The target is a CDI immunity protein domain-containing protein from Morganellaceae, possibly just one domain of it: MSDQHINWLKNIEHYLIQNEGRDLYEVLYESLYNNKISFINFLLNASKGYGFSPSEGFGYSLDQDWNIPEDFDYVTFFLGEFESSEITPNQFVMLMQYISDAYINAFPDSKEAAERHMKTLTERYA

The starting binder is a nanobody (VHH): QVQLQESGGGLVQPGGSLRLSCAASGTLKKVFEMGWYRQAPGKERELVASIFNVINTNYAESVEGRFTISRDNVKNTLYLQMNSLKPEDTAMYYCRDVLSGSWGQGTQVTVSS

Predicted starting complex, target first:
């Protein structure tokens, strides 16, 4: 019953896995499925350079999560007690654009907010 | 390599307060998530609270509303404000850098009348 708010994301799982987005999918899925954060706020945080951790030892980091943000080089995903993967900021933006488009198709009323945050995110890592 | 040093533990009466500190040093580039854990005699070590960056917090149900985790990335120090302490809070408290798995040596908190 509650899974209908997440079906849009499940529908793009395969694409994300094939494009270096498996860990991003896992973090986002856990975050949304358990109602830890909305997709719009997840995207807003990312546009400001903040990652998210839906539970202890599970999440991802962006530049403002680093002790010295200017040292930021890769988007880091962690699962458990260790770093799981890294992707480039450019690849992260491309994945988030794809995810955001899927979200907008599922929830058209959110189009303006999602597009605004995606523009800011794209400019941040341009 | 992250080194962690706790301080601030002690003996306090029920209803009292303590503030724990954990100074982090070494390679701090990727210290994204830190936490406080505790271990009472004969029990397993358990999560008390964790913080991702400075705003994304998680609390054990038994301490929510009484304890507050916070972090100062300029001072590289993790804090645990412990209010309304109860005898069941008696334990060795450990600081942890979650990603590296590094632990401090612990600081004892004893709540007794």

Residues are numbered sequentially along each chain, not by an antibody scheme. The site combines target loops around F52, E56 and W66 with strand residues such as S61 and F78 and the helical D65. The binder meets it with its three CDR loops and a few framework residues.

Nothing here was measured: every structure and every effect on binding is a computed prediction. Each round makes replacements in the parent sequence, the best design so far.

Would F52Y, in the binder's CDR2, hurt how it sticks to the target?

Result: Yes, it is predicted to hurt. The phenylalanine nestles among the target's G51, F52, S53, Y60, S61, D65 and F78. With tyrosine, no reliable binding arrangement emerges, perhaps because these close surroundings leave no room for an added hydroxyl.

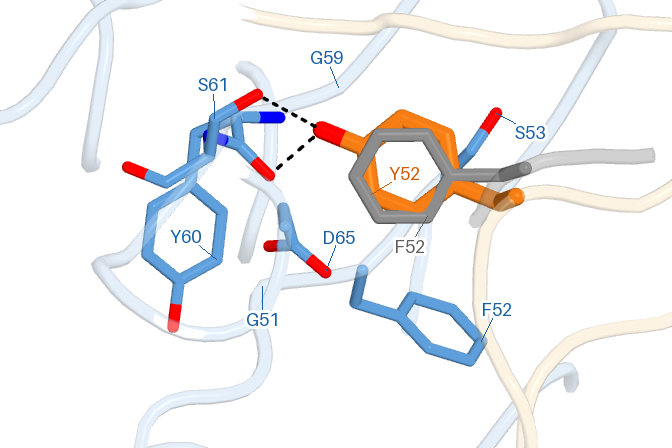
F52Y beside target F52, S53, Y60 and D65, with the old side chain gray, the new one orange and target residues blue. The close-ups each come from a single predicted structure, whose polar contacts are dashed; some don't hold up in repeat predictions, and the text doesn't count them.

How does the CDR1 variant L28M bind compared with the parent sequence?

Result: It is predicted to bind about as well. Leucine and methionine both merely graze the target's N67, so exchanging these similar hydrophobic side chains probably matters little. The parent sequence stays.

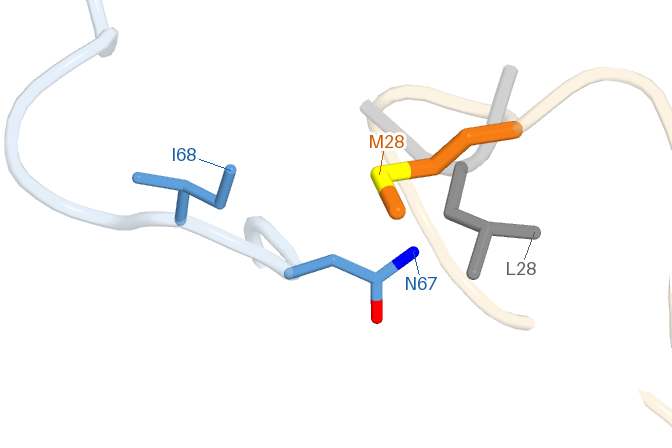
L28M near target N67 and I68.

What is your verdict on R96W in CDR3: a help, a hindrance or neither?

Result: A predicted hindrance. Arginine forms a salt bridge with the target's E81, whereas tryptophan lies against the target's E56 with no charge to offer. CDR1 gains contacts, but the binder's Y37 and L47 no longer press against E56. This acidic region seems to prefer a positive partner.

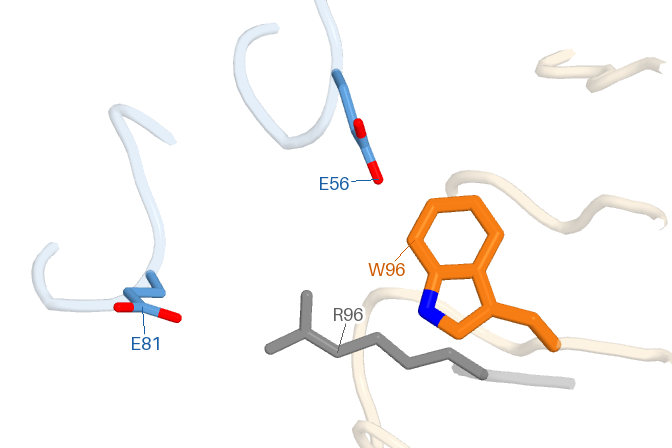
R96W with target E56 and E81.

Gain, loss or no change from F32Y+N56H, in CDR1 and CDR2?

Result: A large predicted loss. The binder's F32 rests against the target's S61, W66, T76 and F78, while its N56 touches target F52 and hydrogen-bonds to the backbone of target S53. The variant cannot be placed with confidence. Both side chains grow, and either could crowd its neighbours.

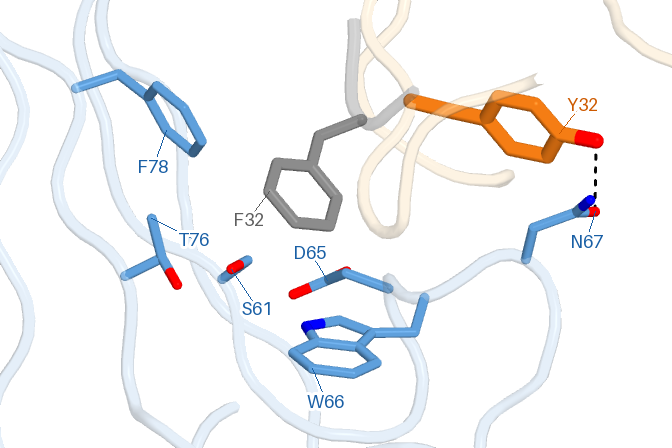
F32Y among target S61, W66, T76 and F78.

Would K29W in CDR1 weaken the binder's hold?

Result: No, it is predicted to help, and it enters the parent sequence. Lysine leans on the target's W66; with tryptophan, the residue instead makes a backbone hydrogen bond to the target's N67. The new ring has no evident partner, so the benefit may come from how the loop settles.

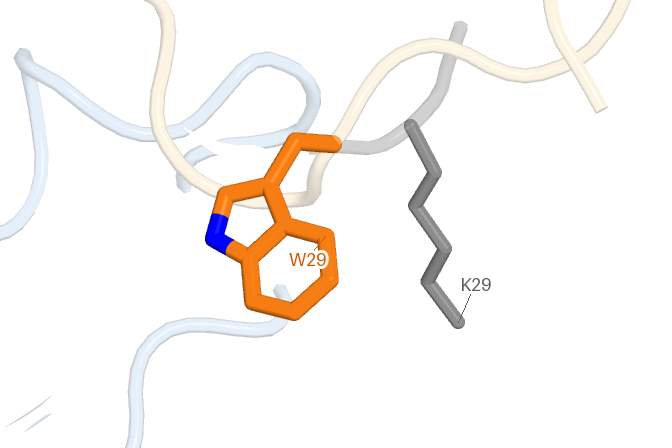
K29W, with the old binder laid onto the new pose and no target residue near enough to draw.

How does the CDR2 variant F52L+N58Y compare with the parent sequence?

Result: It is expected to bind much more weakly. Leucine still reaches the target's F52, S53 and D65, but misses G51, S61 and F78. Tyrosine gives up the asparagine's hydrogen bond to the backbone of target S53 and its contact with target S55, finding nothing lasting in return. Either loss could contribute.

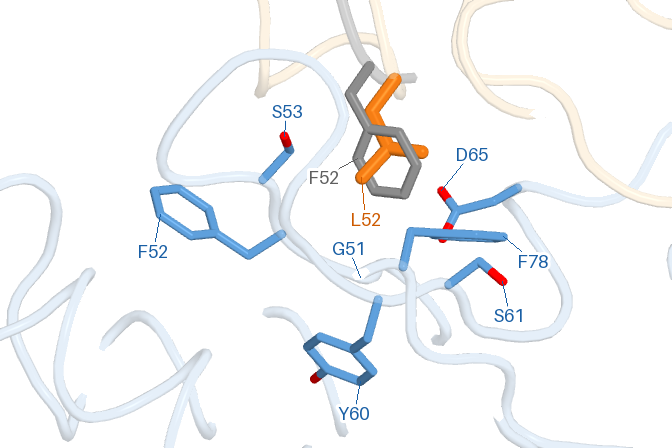
F52L among target F52, S53, S61, D65 and F78.

Is F52H a help, a hindrance or neither?

Result: A hindrance, by prediction. Histidine adds hydrogen bonds to the target's D65 and the backbone of its Y60, but loses the phenylalanine's contact with target G51 and F78. In this parent sequence, the polar gains apparently fail to repay the lost packing.

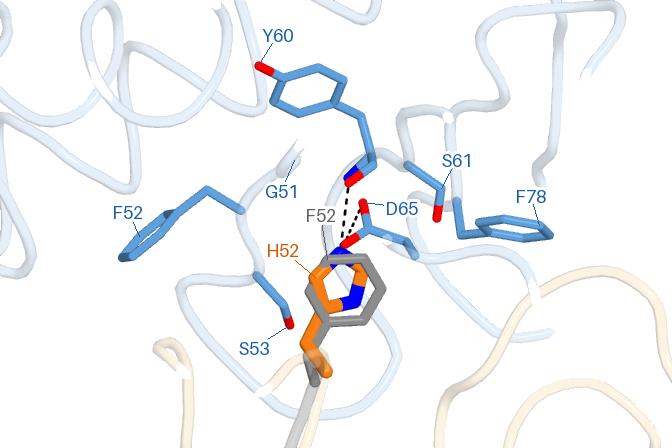
F52H with target G51, Y60, D65 and F78.

Gain, loss or no change from V31K+I55E, in CDR1 and CDR2?

Result: A large computed loss. Valine sits against the target's S61 and W66; with lysine, the residue leaves W66 and hydrogen-bonds to target S61, D65 and N67. Glutamate trades the isoleucine's contact with target Y50 for one with N45. The binder's W29 and K30 also lose their backbone bonds to N67. Both replacements put charge where a hydrophobic side chain met an aromatic ring, though their shares cannot be separated.

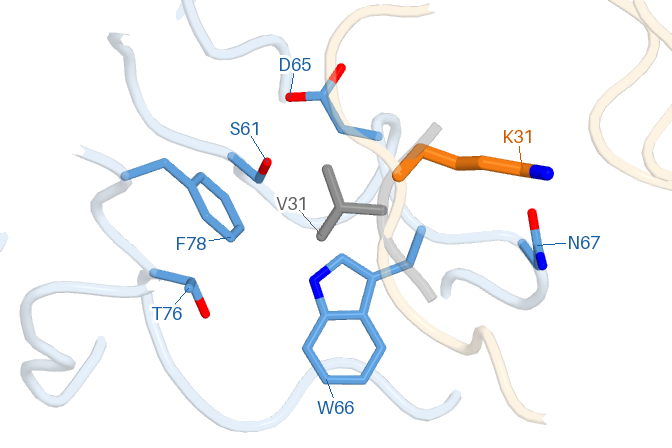
V31K near target S61, D65, W66 and N67.

Would E33H in CDR1 hurt binding?

Result: Yes, it is predicted to. Glutamate and histidine both hydrogen-bond to the backbone of the target's G57. The binder's framework residue R71 loses its hydrogen bond to target N67, but the local contacts do not explain the decline.

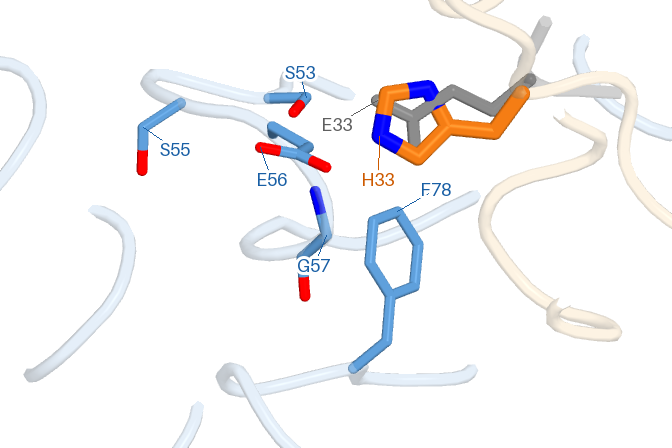
E33H beside target E56, G57 and F78.

How does the CDR3 variant R96E+L99T bind relative to the parent sequence?

Result: It is predicted to bind far more weakly, with no dependable placement. In this parent sequence the binder's R96 pairs with the target's E56, and its L99 covers target F78. Glutamate would set like charges together, and threonine offers less hydrophobic surface; either could be responsible.

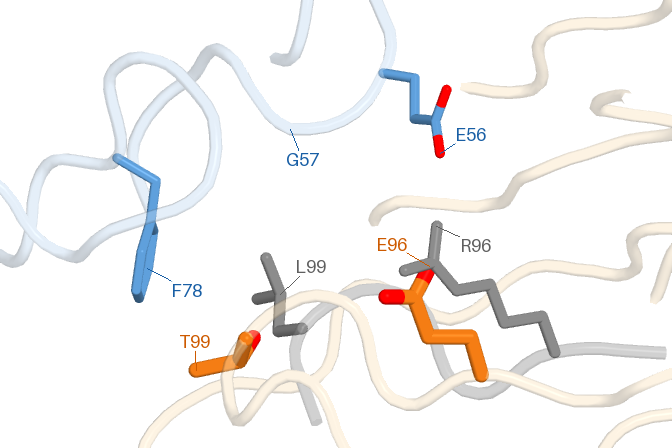
R96E+L99T with target E56, G57 and F78.

What is your verdict on V54P in CDR2?

Result: A predicted hindrance. Valine has no persistent target contact here, and proline only brushes the target's Y50. Farther along, the binder's N58 loses its hold on target S53 and S55, suggesting that proline's constrained backbone reshapes the loop.

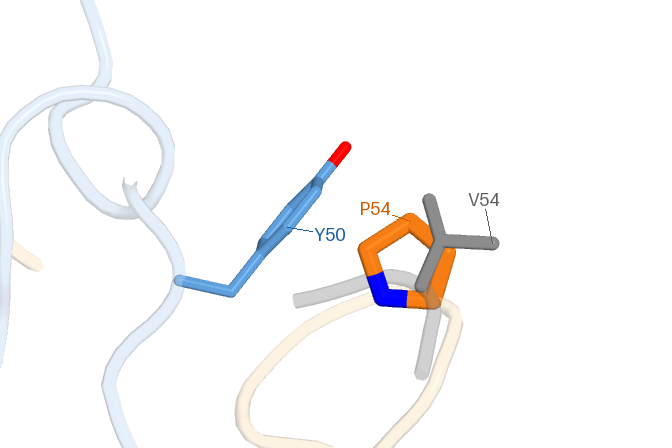
V54P near target Y50.

Gain, loss or no change from K30M in CDR1?

Result: A large predicted loss. Lysine lies along the target's W66, and its backbone bonds to that of target N67. Methionine could in principle do both, yet yields no trustworthy complex. The missing positive charge may matter on this acidic surface, where the starting binder's K30 pairs with target E86.

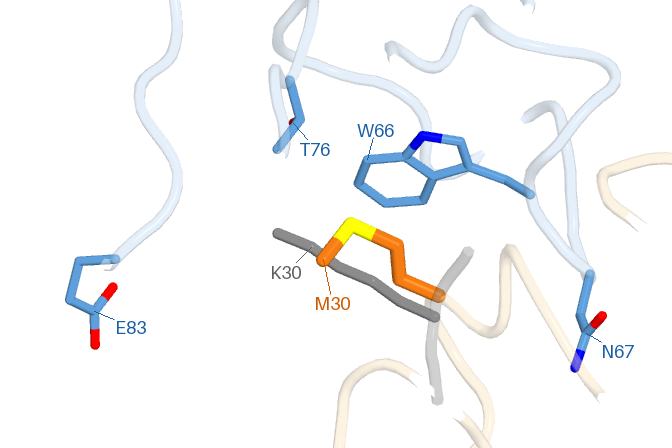
K30M with target W66, N67, T76 and E83.

Would W29K+V31M, both in CDR1, hurt the binder's grip?

Result: Yes, severely in the prediction. The restored lysine touches the target's W66 and pairs with its D73, but loses the backbone bond to target N67. Methionine moves to N67 from the valine's place against target S61 and W66. The binder's K30 gains salt bridges yet also loses its backbone bond to N67, so extra charge pairs do not seem to compensate for a displaced loop.

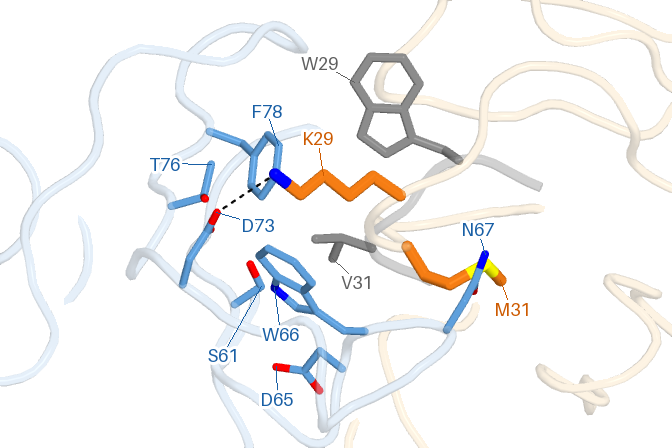
W29K+V31M among target S61, W66, N67 and D73.

How does E33H+F52H compare with the parent sequence?

Result: It is predicted to bind more tightly, and both replacements are carried forward. The binder's H33 keeps the bond to the backbone of target G57 and now touches target F78. Its H52 hydrogen-bonds to target D65 and the Y60 backbone while retaining the F78 contact that it lacked alone. Binder K30 also gains a salt bridge with target E86. Each histidine was a setback by itself, so the benefit belongs to the pair, perhaps because they fit around F78 together.

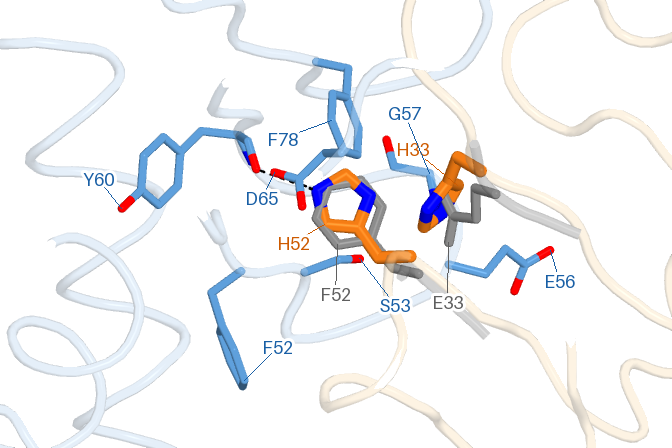
E33H+F52H with target G57, Y60, D65 and F78.

Is N53K+S100N, in CDR2 and CDR3, a help, a hindrance or neither?

Result: A major predicted hindrance, leaving no credible binding arrangement. The binder's N53 touches the target's Y50 and hydrogen-bonds to its D65 and G51 backbone, while binder S100 only skims target F82. A long lysine may be unable to reproduce those short-range bonds, although neither replacement is tested alone.

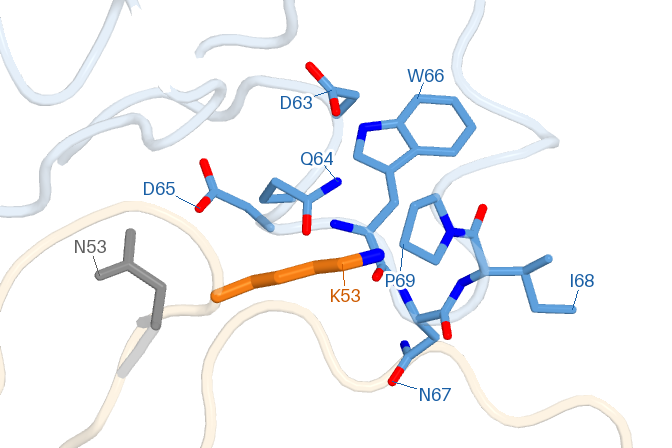
N53K, with the variant laid onto the earlier design's pose, near target D63, Q64, D65 and W66.

Gain, loss or no change from N58Y on its own?

Result: A large predicted loss. Asparagine hydrogen-bonds to the backbone of the target's S53, while tyrosine again finds no stable partner. This spot appears to need a compact polar side chain, and N58Y may well have contributed to the earlier decline of F52L+N58Y.

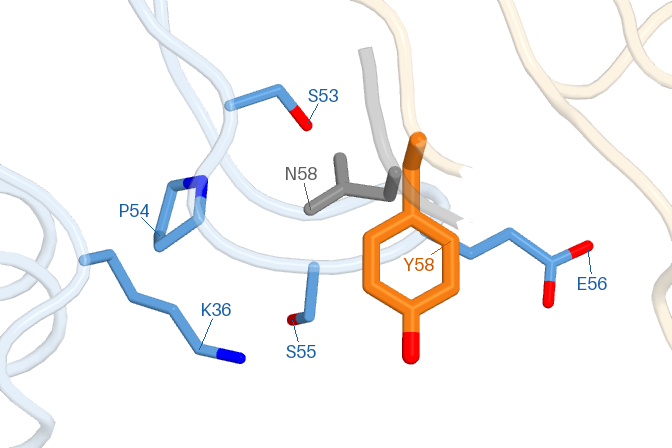
N58Y near target K36, S53, P54 and S55.

Would I55L in CDR2 hurt binding?

Result: No, it is expected to help, and it joins the parent sequence. Isoleucine touches the target's N45 and Y50; leucine keeps only Y50, while the binder's S50 gains contact with target E56. Moving the side chain's branch point may let the loop sit better, though the contacts leave the reason uncertain.

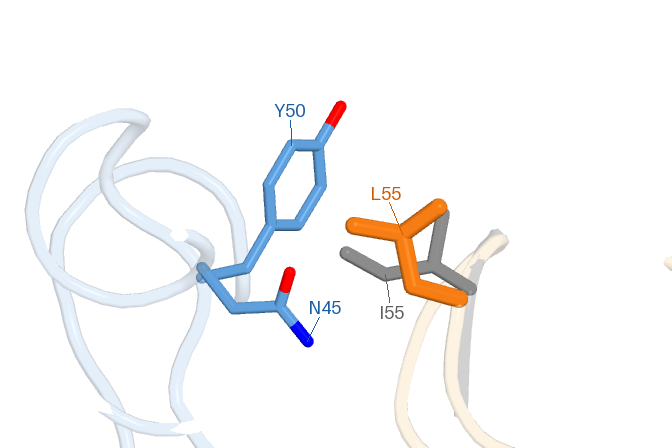
I55L with target N45 and Y50.

How does the CDR1 variant F32E bind compared with the parent sequence?

Result: It is predicted to bind much more weakly. The phenylalanine now rests against the target's N67, with its backbone bonded to that of target D65. Glutamate gives no convincing complex, plausibly because it removes the ring and brings negative charge close to D65.

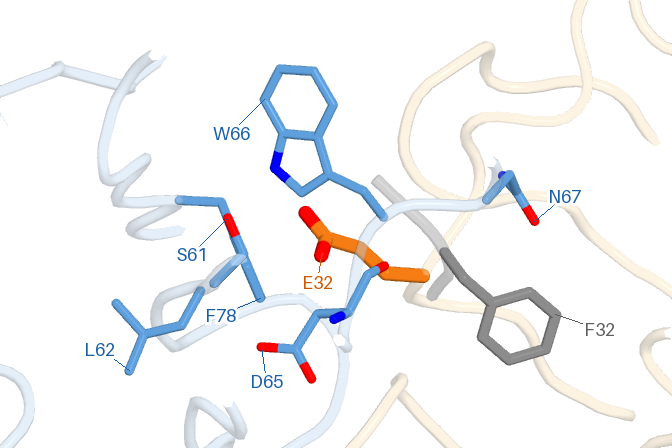
F32E, with the variant laid onto the earlier design's pose, near target D65, W66, N67 and F78.

The best design overall carries K29W+E33H+F52H+I55L. It is predicted to bind far better than the start, with a confidently modelled interface: QVQLQESGGGLVQPGGSLRLSCAASGTLWKVFHMGWYRQAPGKERELVASIHNVLNTNYAESVEGRFTISRDNVKNTLYLQMNSLKPEDTAMYYCRDVLSGSWGQGTQVTVSS

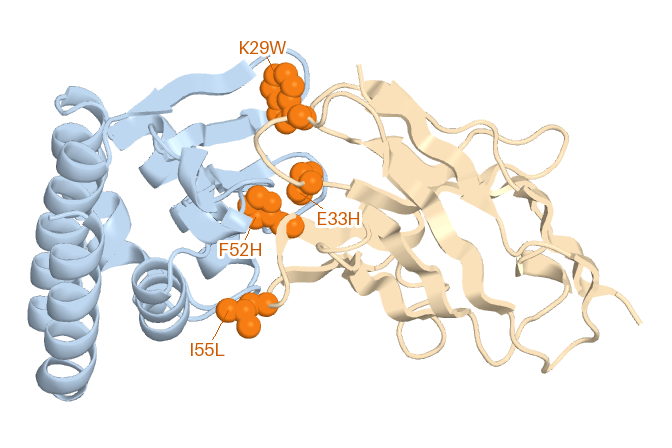
The final complex, with the target pale blue, the binder pale orange and the side chains that differ from the start as orange spheres.

For this target, the predictions favor a CDR1 whose backbone bonds to the target's D65 and N67. On the binder, that goes with tryptophan at 29, lysine at 30 near target E86, a small valine at 31 against target W66, and phenylalanine at 32. At the centre, they favor histidines at binder positions 33 and 52 together, combining hydrogen bonds with packing around target F78.

In CDR2, they favor compact asparagines at 53, 56 and 58 to engage the backbone of target G51 and S53, and leucine at 55 against target Y50. In CDR3, they favor arginine at 96 facing target E56, which binder Y37 and L47 also flank, with L99 covering target F78. Where residues changed only in pairs, these preferences are tentative.

The predictions argue against tyrosine at binder 52 or 58, proline at 54, glutamate at 32, either histidine without the other, and removing the positive charge at 30 or 96. On this surface, added hydrogen bonds or salt bridges seem to pay only when the loops stay seated and the central packing survives.